Target, a TnsA endonuclease N-terminal domain-containing protein from Pseudoalteromonas: MCLVESSLEYDACFHFEYSPKIKSFEAQPLGFMYEFEGKSNRYTPDFLLTNTSNKQQLIEIKPKYKTESSDFIARFTQKRKTAREELGIDLVLVTDAQICIEPMLDNLKLLHQYAGYQALTELQLTILNLLARYKKLRVGELTQLIKVTVGDIFSSICRLLTLGKISSDLSSKLSLDSLVWCDE

Starting antibody Fv: VH: EVQLVQSGAEVKKPGESLKISCKGSGYTFTDHFLGWVRQMPGKGLEWMGYIMIEMGSTRYSEKFKVQVTISADKSISTAYLQWSSLKASDTAMYYCARLTREKYTPIDFDVWGQGTLVTVSS VL: DIVMTQTPLSLSVTPGQPASISCRSSQSLKNLYGKNDLHWYLQKPGQSPQLLIYEASNRFSGVPDRFSGSGSGTDFTLKISRVEAEDVGVYYCMQTRELPPTFGQGTKVEIK

In silico complex, binder last:
Amino acid sequence: MCLVESSLEYDACFHFEYSPKIKSFEAQPLGFMYEFEGKSNRYTPDFLLTNTSNKQQLIEIKPKYKTESSDFIARFTQKRKTAREELGIDLVLVTDAQICIEPMLDNLKLLHQYAGYQALTELQLTILNLLARYKKLRVGELTQLIKVTVGDIFSSICRLLTLGKISSDLSSKLSLDSLVWCDE
Amino acid sequence: EVQLVQSGAEVKKPGESLKISCKGSGYTFTDHFLGWVRQMPGKGLEWMGYIMIEMGSTRYSEKFKVQVTISADKSISTAYLQWSSLKASDTAMYYCARLTREKYTPIDFDVWGQGTLVTVSS
Amino acid sequence: DIVMTQTPLSLSVTPGQPASISCRSSQSLKNLYGKNDLHWYLQKPGQSPQLLIYEASNRFSGVPDRFSGSGSGTDFTLKISRVEAEDVGVYYCMQTRELPPTFGQGTKVEIK
């Protein structure tokens, strides 16, 4: 978990934490100097992401309405050029248009409630066994196979999703209709 | 007592449609999956597919998935196996069978129907 | 698909004598718990199949204790300690480790 100063940066962390393509992220990485209108300026990106192939990207988080001025665009273009030419790293702009996507963001915040280092329960192992057999199941289908409460099933699913042991389409609200499966 | 009662024997001609039934009693029908198993004359058992009754979702063996349709009517605790166009090779005994619902150890096919003999000939 | 191979395919037994049926799978049936997703059924003449043994070694309710199952991984055995006339029929093993569930070819048990 990183410390961030704005709610938009805070919300972005949920997307970074739970993306299967992102290995790690770092808030306020080492900054760099860039030239703009004949003046040398210091800039610190909001995040550094490392993907599962160890390729890195620098991230600028900004509300979309602040990114539409010609001054911002020109300045960001220079920042991006400098990052590419001097650091060999791409600088990517991310706005509320990509961060504030529901129900995805709400789902990710729900999953985060299950973060931690706990051994798998017997129920969670049973769910994994059933998914190894059935490949894909709706959460509601699990309640028909296993004689436990719906709440216990749902909390176990959230835990397994948070751990990356199973997958689901988080662009739809997590519910009894959600499909879950094991990758691999 | 848990029972699965199937519809009676059928004699059909190739190209005809058919829908056979399996009615469950003595348990909460919608709490379980129900599977269909084929036994060709003098042959062994083949899984055809199952239906999760409450959700209506189905899974089919690749061999059967374009040949039959599995469905259910929850209001009368009945599952169905249906062909749109029968072939002579569909001549077989067809069983429905229940999957149990256990806390951590589901048991497949603990209760079987009596079977429905389907004969398809000219 | 997991292939299940039973041996023998036919067995003729004198009443009171033991019988043993082998079932071999093309891949391990051991699940994440370390239990085996292998089950045994008996189909008596003119009847539907009935469950005898689940998870390789657990007798289903009402099954006489002369029936026992053993084995792990890919090799499994059903034993009948003393065959009785009512034990005549075809015995099938079935795996539920993955879809599709698959049956062995069956072993026909007859009385001499």

The site ran mainly from Glu122 to Val148 of the target, covering two helical stretches and the adjoining loops. Antibody residues are marked VH or VL, and residues without that mark are the target's. Numbering is sequential along each chain rather than by an antibody scheme. All structures and effects described here were computed, and none was measured.

In the starting model, CDR-L1 lay along the first helix, from Glu122 to Asn129, and CDR-L3 met its end at Arg133 and Tyr134. CDR-H2 covered Tyr134, the following loop, and Glu141 and Gln144 of the second helix, while CDR-H1 touched Leu145. CDR-H3 reached both helices and the loop at Lys147 and Val148. Each design in the ranked series carried one substitution and was compared with its parent, the best design up to that point.

VL Glu98 to Tyr, in CDR-L3, was predicted to impair binding. The glutamate had only grazed Arg133 and Lys135, and with tyrosine the complex could not be modelled reliably. An acid near these basic residues may have offered favorable electrostatics even without close contact. The starting design remained the parent.

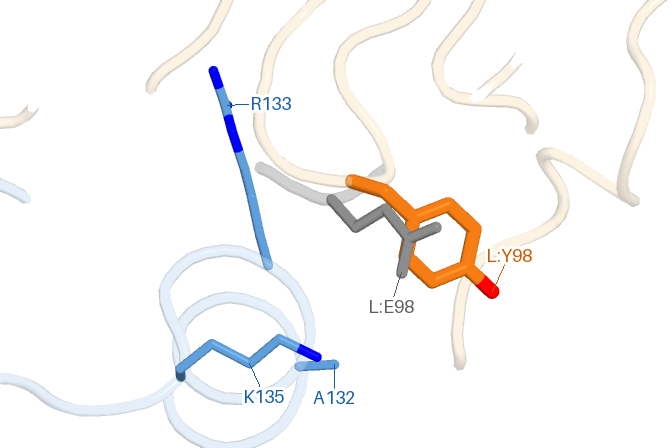
VL Glu98 to Tyr, with the old side chain in gray, the new one in orange, and target Ala132, Arg133 and Lys135 in blue. The close-ups each come from a single predicted structure, whose polar contacts are dashed; the text follows the consensus of the predictions, so the two can differ.

With VH Met52 to Phe, in CDR-H2, predicted affinity was higher. Methionine had rested against Glu141 and Gln144, and phenylalanine kept those contacts while also reaching Leu145. The backbones of VH Thr30, VH His32 and VH Glu54 gained hydrogen bonds to Gln144, although VH Lys103 came away from Val148 and VH Tyr104 from Leu123. The broad, rigid ring probably covered this helix face better than the flexible methionine, helping the nearby loops settle around Gln144. This design became the parent.

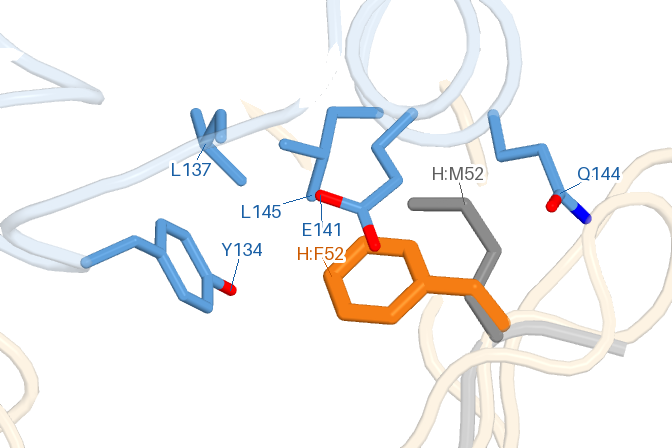
VH Met52 to Phe, shown with target Tyr134, Leu137, Glu141, Gln144 and Leu145.

VH His32 to Tyr, in CDR-H1, lowered predicted affinity. The histidine's backbone had hydrogen-bonded to Gln144, whereas tyrosine made no lasting contact with the target. VH Phe52 also lost its packing against Gln144 and Leu145, and VH Tyr104 its hydrogen bond to Glu122, though VH Lys103 returned to Val148. The larger ring may have disturbed how CDR-H1 and CDR-H2 sat together on the second helix. Histidine was retained.

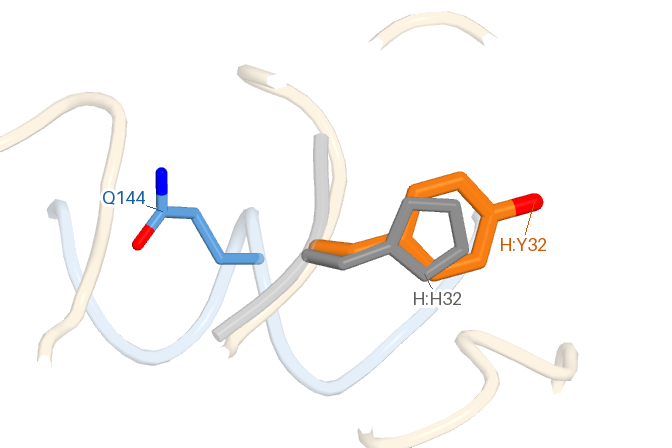
VH His32 to Tyr, shown with target Gln144.

Changing VH Tyr50 to Ile, in CDR-H2, left predicted affinity about the same. Tyrosine had hydrogen-bonded to Arg133 and leaned on Tyr134, and isoleucine kept only the contact with Tyr134. This suggested that the hydrogen bond added little, and that an aliphatic side chain could supply enough nonpolar surface for the target's ring. The parent was unchanged.

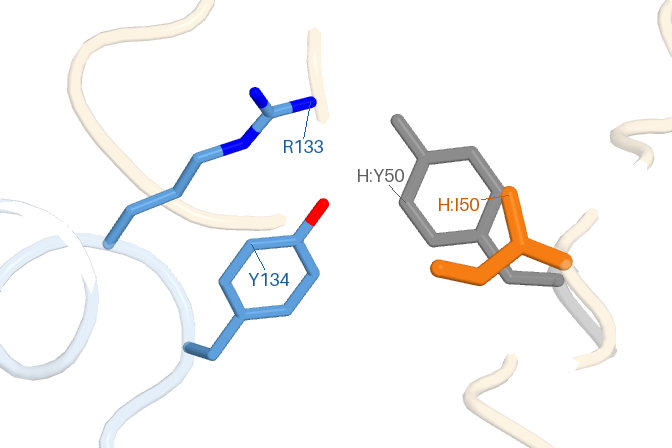
VH Tyr50 to Ile, beside target Arg133 and Tyr134.

VH Tyr104 to Glu, in CDR-H3, was predicted to impair binding severely. Tyrosine had lain against Glu122 and hydrogen-bonded to it. The glutamate design gave no trustworthy binding arrangement, so its contacts could not be read. A likely cause was repulsion, since the substitution replaced a neutral ring with a negative charge next to a target carboxylate. It was not carried forward.

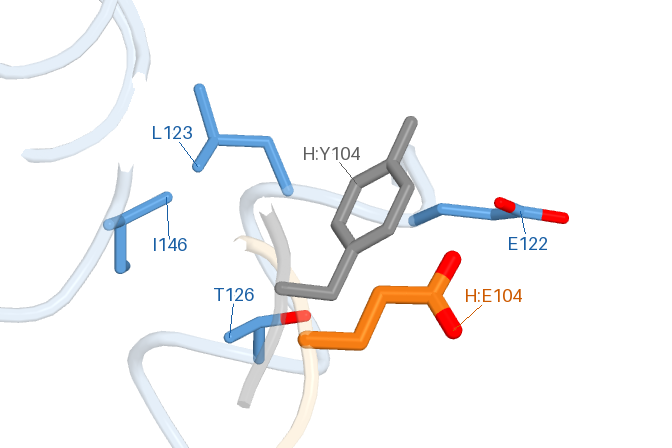
VH Tyr104 to Glu, with target Glu122, Leu123, Thr126 and Ile146.

For VL Tyr33 to Gln, in CDR-L1, predicted affinity was higher. Tyrosine had packed against Glu122 and Thr126 and hydrogen-bonded to both. Glutamine kept hydrogen bonds to the Glu122 backbone and to Thr126, added one to Asn129, and rested on Leu125. In CDR-H3, VH Tyr104 lost its hydrogen bond to Glu122 but regained Leu123, and VH Pro106 reached Leu130. A slim amide that can both donate and accept hydrogen bonds may have suited this partly polar helix face better than a bulky ring. The design, which also carried VH Phe52, became the parent.

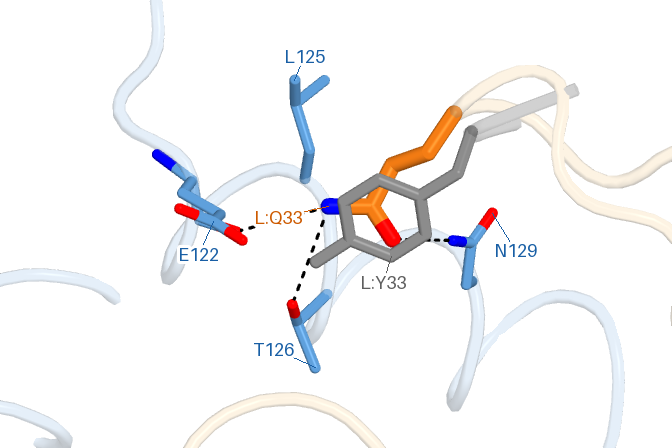
VL Tyr33 to Gln, along target Glu122, Leu125, Thr126 and Asn129.

VH Pro106 to Gly, in CDR-H3, made little difference to predicted binding. Proline had touched Leu130 and Leu145, while glycine had no persistent contact. Elsewhere, VH Phe33 gained packing against Glu141 and VH Arg59 against Tyr134, and VH Arg101 lost its packing against Thr143. Either the gains offset the losses or the proline's contacts were worth little, and the model did not distinguish the two. Proline stayed.

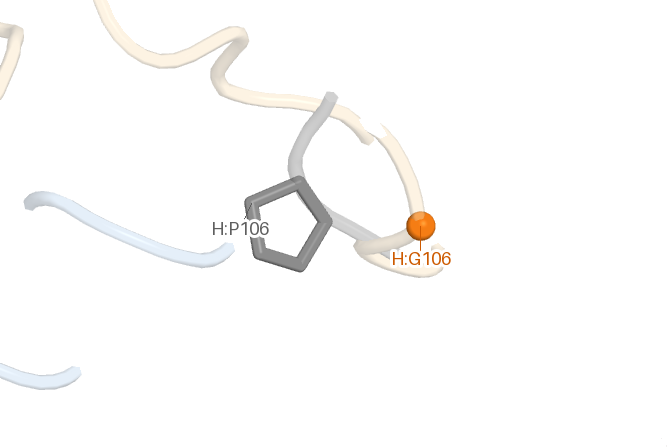
VH Pro106 to Gly, with the parent laid onto the new pose and no target residue near enough to be drawn.

VH Phe33 to Pro, in CDR-H1, was predicted to improve binding. Phenylalanine had contacted Leu145, whereas proline fitted against both Gln144 and Leu145. The backbone hydrogen bonds to Gln144 shifted, with VH Ile53 forming one as VH Thr30 and VH His32 let go. VH Pro106 gained contact with Thr126, and VH Phe52 lost Leu137. A smaller nonpolar residue plausibly let the loop fit more closely around Gln144. This design became the parent, keeping VH Phe52 and VL Gln33.

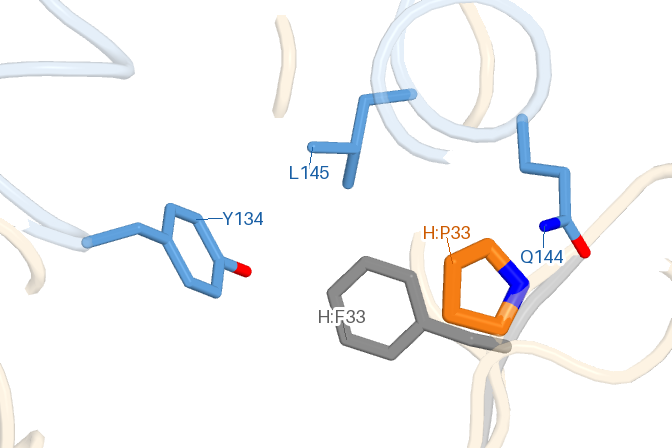
VH Phe33 to Pro, near target Tyr134, Gln144 and Leu145.

After VH Tyr50 to Leu, predicted affinity was essentially unchanged. Like isoleucine, leucine stayed against Tyr134 and gave up the hydrogen bond to Arg133. VH Arg59 gained packing and a hydrogen bond at Tyr134, and VL Gln33 a hydrogen bond to Thr126, while VH Pro33 lost Leu145. Nonpolar contact with Tyr134 again appeared sufficient here. The parent kept its tyrosine.

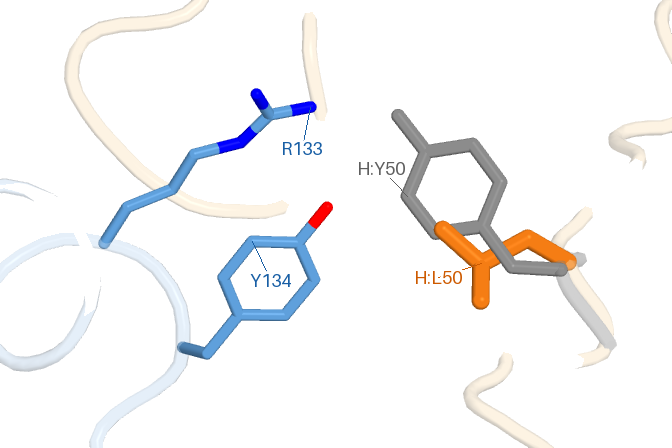
VH Tyr50 to Leu, beside target Arg133 and Tyr134.

VH Asp108 to Asn, in CDR-H3, gave lower predicted affinity. Aspartate had formed a salt bridge with Arg133, and the neutral amide held no stable contact. Arg133 paired with VL Asp37 instead and lost its hydrogen bond to VH Tyr50, amid other shifts around Thr126, Tyr134 and Leu145. Because aspartate and asparagine are nearly the same size, the result pointed to the charge, for which the alternative salt bridge apparently did not make up. Aspartate was retained.

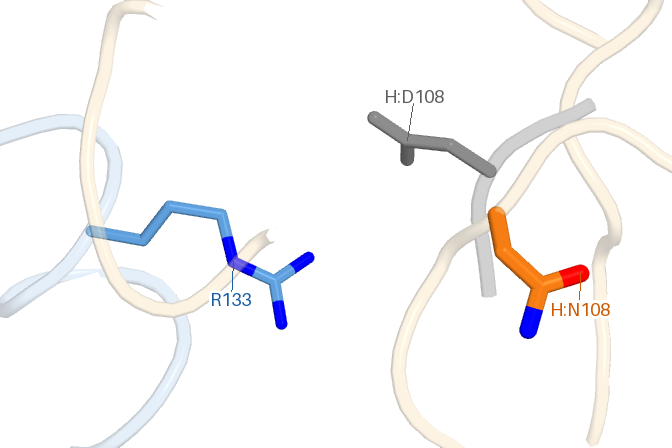
VH Asp108 to Asn, shown with target Arg133.

With VH Arg101 to Tyr, in CDR-H3, predicted binding stayed level with the parent's. Arginine had hydrogen-bonded to the Thr143 backbone and stretched along Gln144 to Lys147. Tyrosine lost Thr143 and Gln144 but still covered Leu145, Ile146 and Lys147, with mixed gains and losses elsewhere. Covering that stretch seemed to matter more than carrying a positive charge. The substitution was not adopted.

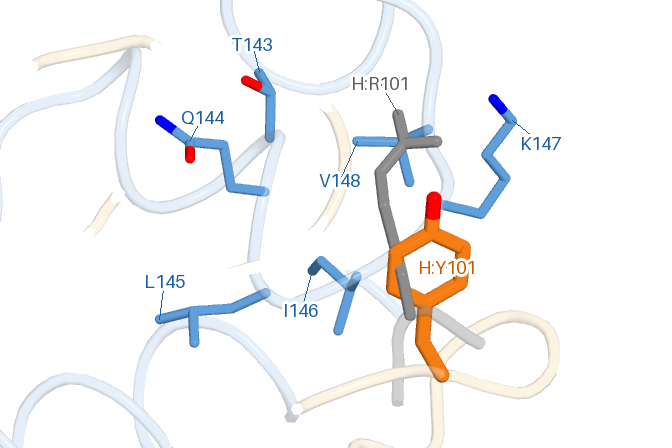
VH Arg101 to Tyr, along the target segment from Thr143 to Val148.

Predicted affinity was lower for VH Tyr50 to Arg. Arginine hydrogen-bonded to Tyr134 instead of packing against it, and the bond to Arg133 disappeared. VH Pro33 lost Leu145, and the backbone bonds to Gln144 rearranged. Isoleucine and leucine had both dropped the Arg133 bond without evident cost, so the likelier causes were the lost nonpolar contact and a positive charge placed near Arg133. The parent stood.

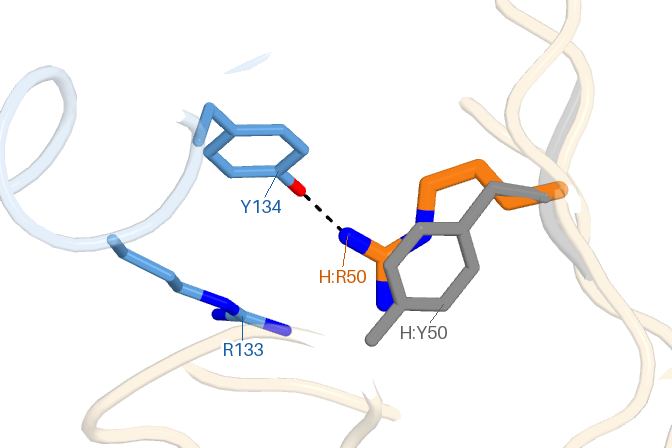
VH Tyr50 to Arg, beside target Arg133 and Tyr134.

VH Pro33 to Leu had no clear effect on predicted affinity. Leucine lay against Gln144 and Leu145, as proline had. Among the surrounding changes, the backbone bond from VH Ile53 to Gln144 gave way to bonds from VH Thr30 and VH Met55. The earlier gain over phenylalanine therefore probably reflected a smaller aliphatic side chain reaching Gln144, rather than proline's rigidity or one particular hydrogen bond. Proline remained in the parent.

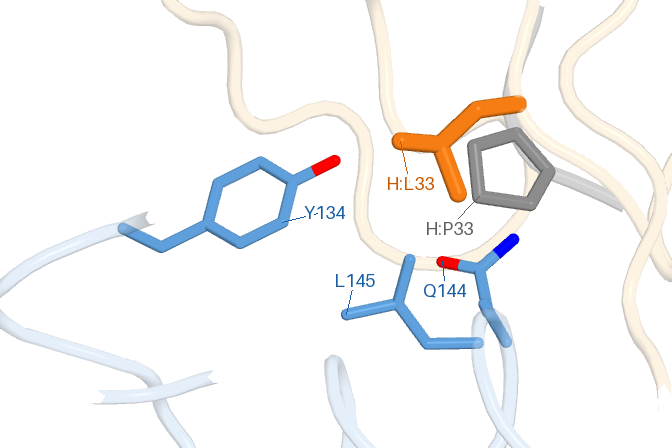
VH Pro33 to Leu, near target Tyr134, Gln144 and Leu145.

VH Ser57 to Asn, in CDR-H2, was predicted to impair binding. Both residues hydrogen-bonded to Glu141, and asparagine also packed against it. VH Pro33 lost Leu145, but that had happened in neutral designs too, so the contacts did not explain the result. Serine was kept.

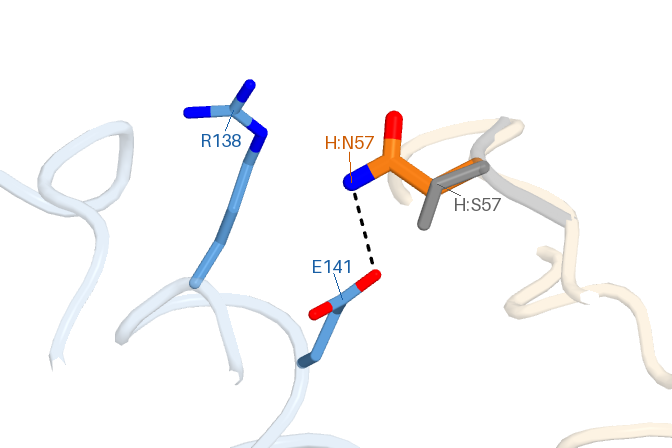
VH Ser57 to Asn, with target Arg138 and Glu141.

Changing VH Tyr104 to His left predicted affinity roughly where it was. Tyrosine had rested on Glu122 and Leu123, while histidine only brushed Thr126 and Leu145. Nearby, VH Pro106 gained Leu145, VH Arg101 lost Ile146 and VH Lys103 lost Val148. The tyrosine's packing thus seemed dispensable, which supported charge as the reason glutamate had fared so poorly, although that design had an earlier parent. Tyrosine stayed.

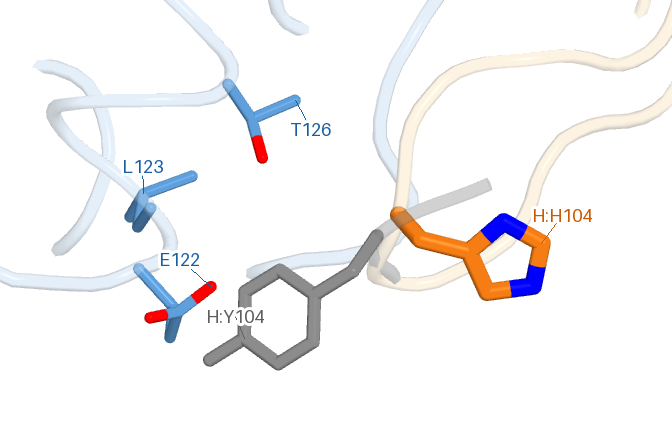
VH Tyr104 to His, with target Glu122, Leu123 and Thr126.

The best design overall combined VH Met52 to Phe, VL Tyr33 to Gln and VH Phe33 to Pro. Its predicted affinity was far higher than that of the starting design, and its interface was modelled with confidence.

Final Fv: VH: EVQLVQSGAEVKKPGESLKISCKGSGYTFTDHPLGWVRQMPGKGLEWMGYIFIEMGSTRYSEKFKVQVTISADKSISTAYLQWSSLKASDTAMYYCARLTREKYTPIDFDVWGQGTLVTVSS VL: DIVMTQTPLSLSVTPGQPASISCRSSQSLKNLQGKNDLHWYLQKPGQSPQLLIYEASNRFSGVPDRFSGSGSGTDFTLKISRVEAEDVGVYYCMQTRELPPTFGQGTKVEIK

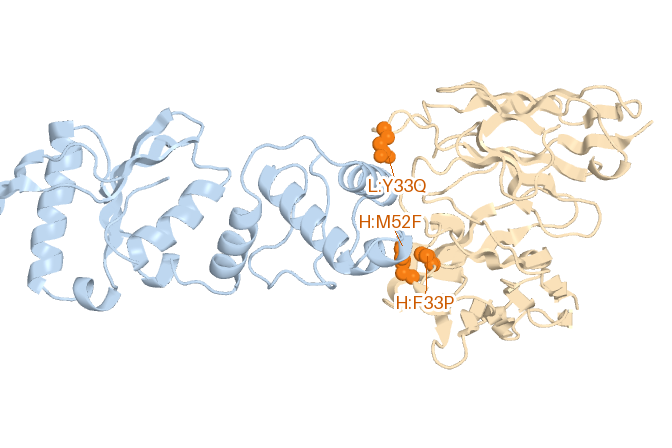
The whole final complex, with the target in pale blue, the Fv in pale orange, and the side chains that differ from the start as orange spheres.

Taken together, the predictions favored close nonpolar packing around Gln144 and Leu145, from phenylalanine at VH 52 and proline or leucine at VH 33, with loop backbones hydrogen-bonding to Gln144. On the first helix they favored glutamine at VL 33 against Leu125 and Asn129, a negative charge at VH 108 for Arg133, and an uncharged, largely hydrophobic side chain at VH 50 for Tyr134. CDR-H3 otherwise allowed some latitude, accepting arginine or tyrosine at VH 101, tyrosine or histidine at VH 104, and proline or glycine at VH 106. The predictions argued most strongly against an acid at VH 104, next to Glu122. They also disfavored arginine at VH 50, neutral replacements for the acids at VH 108 and VL 98, and the larger residues tried in place of VH His32 and VH Ser57.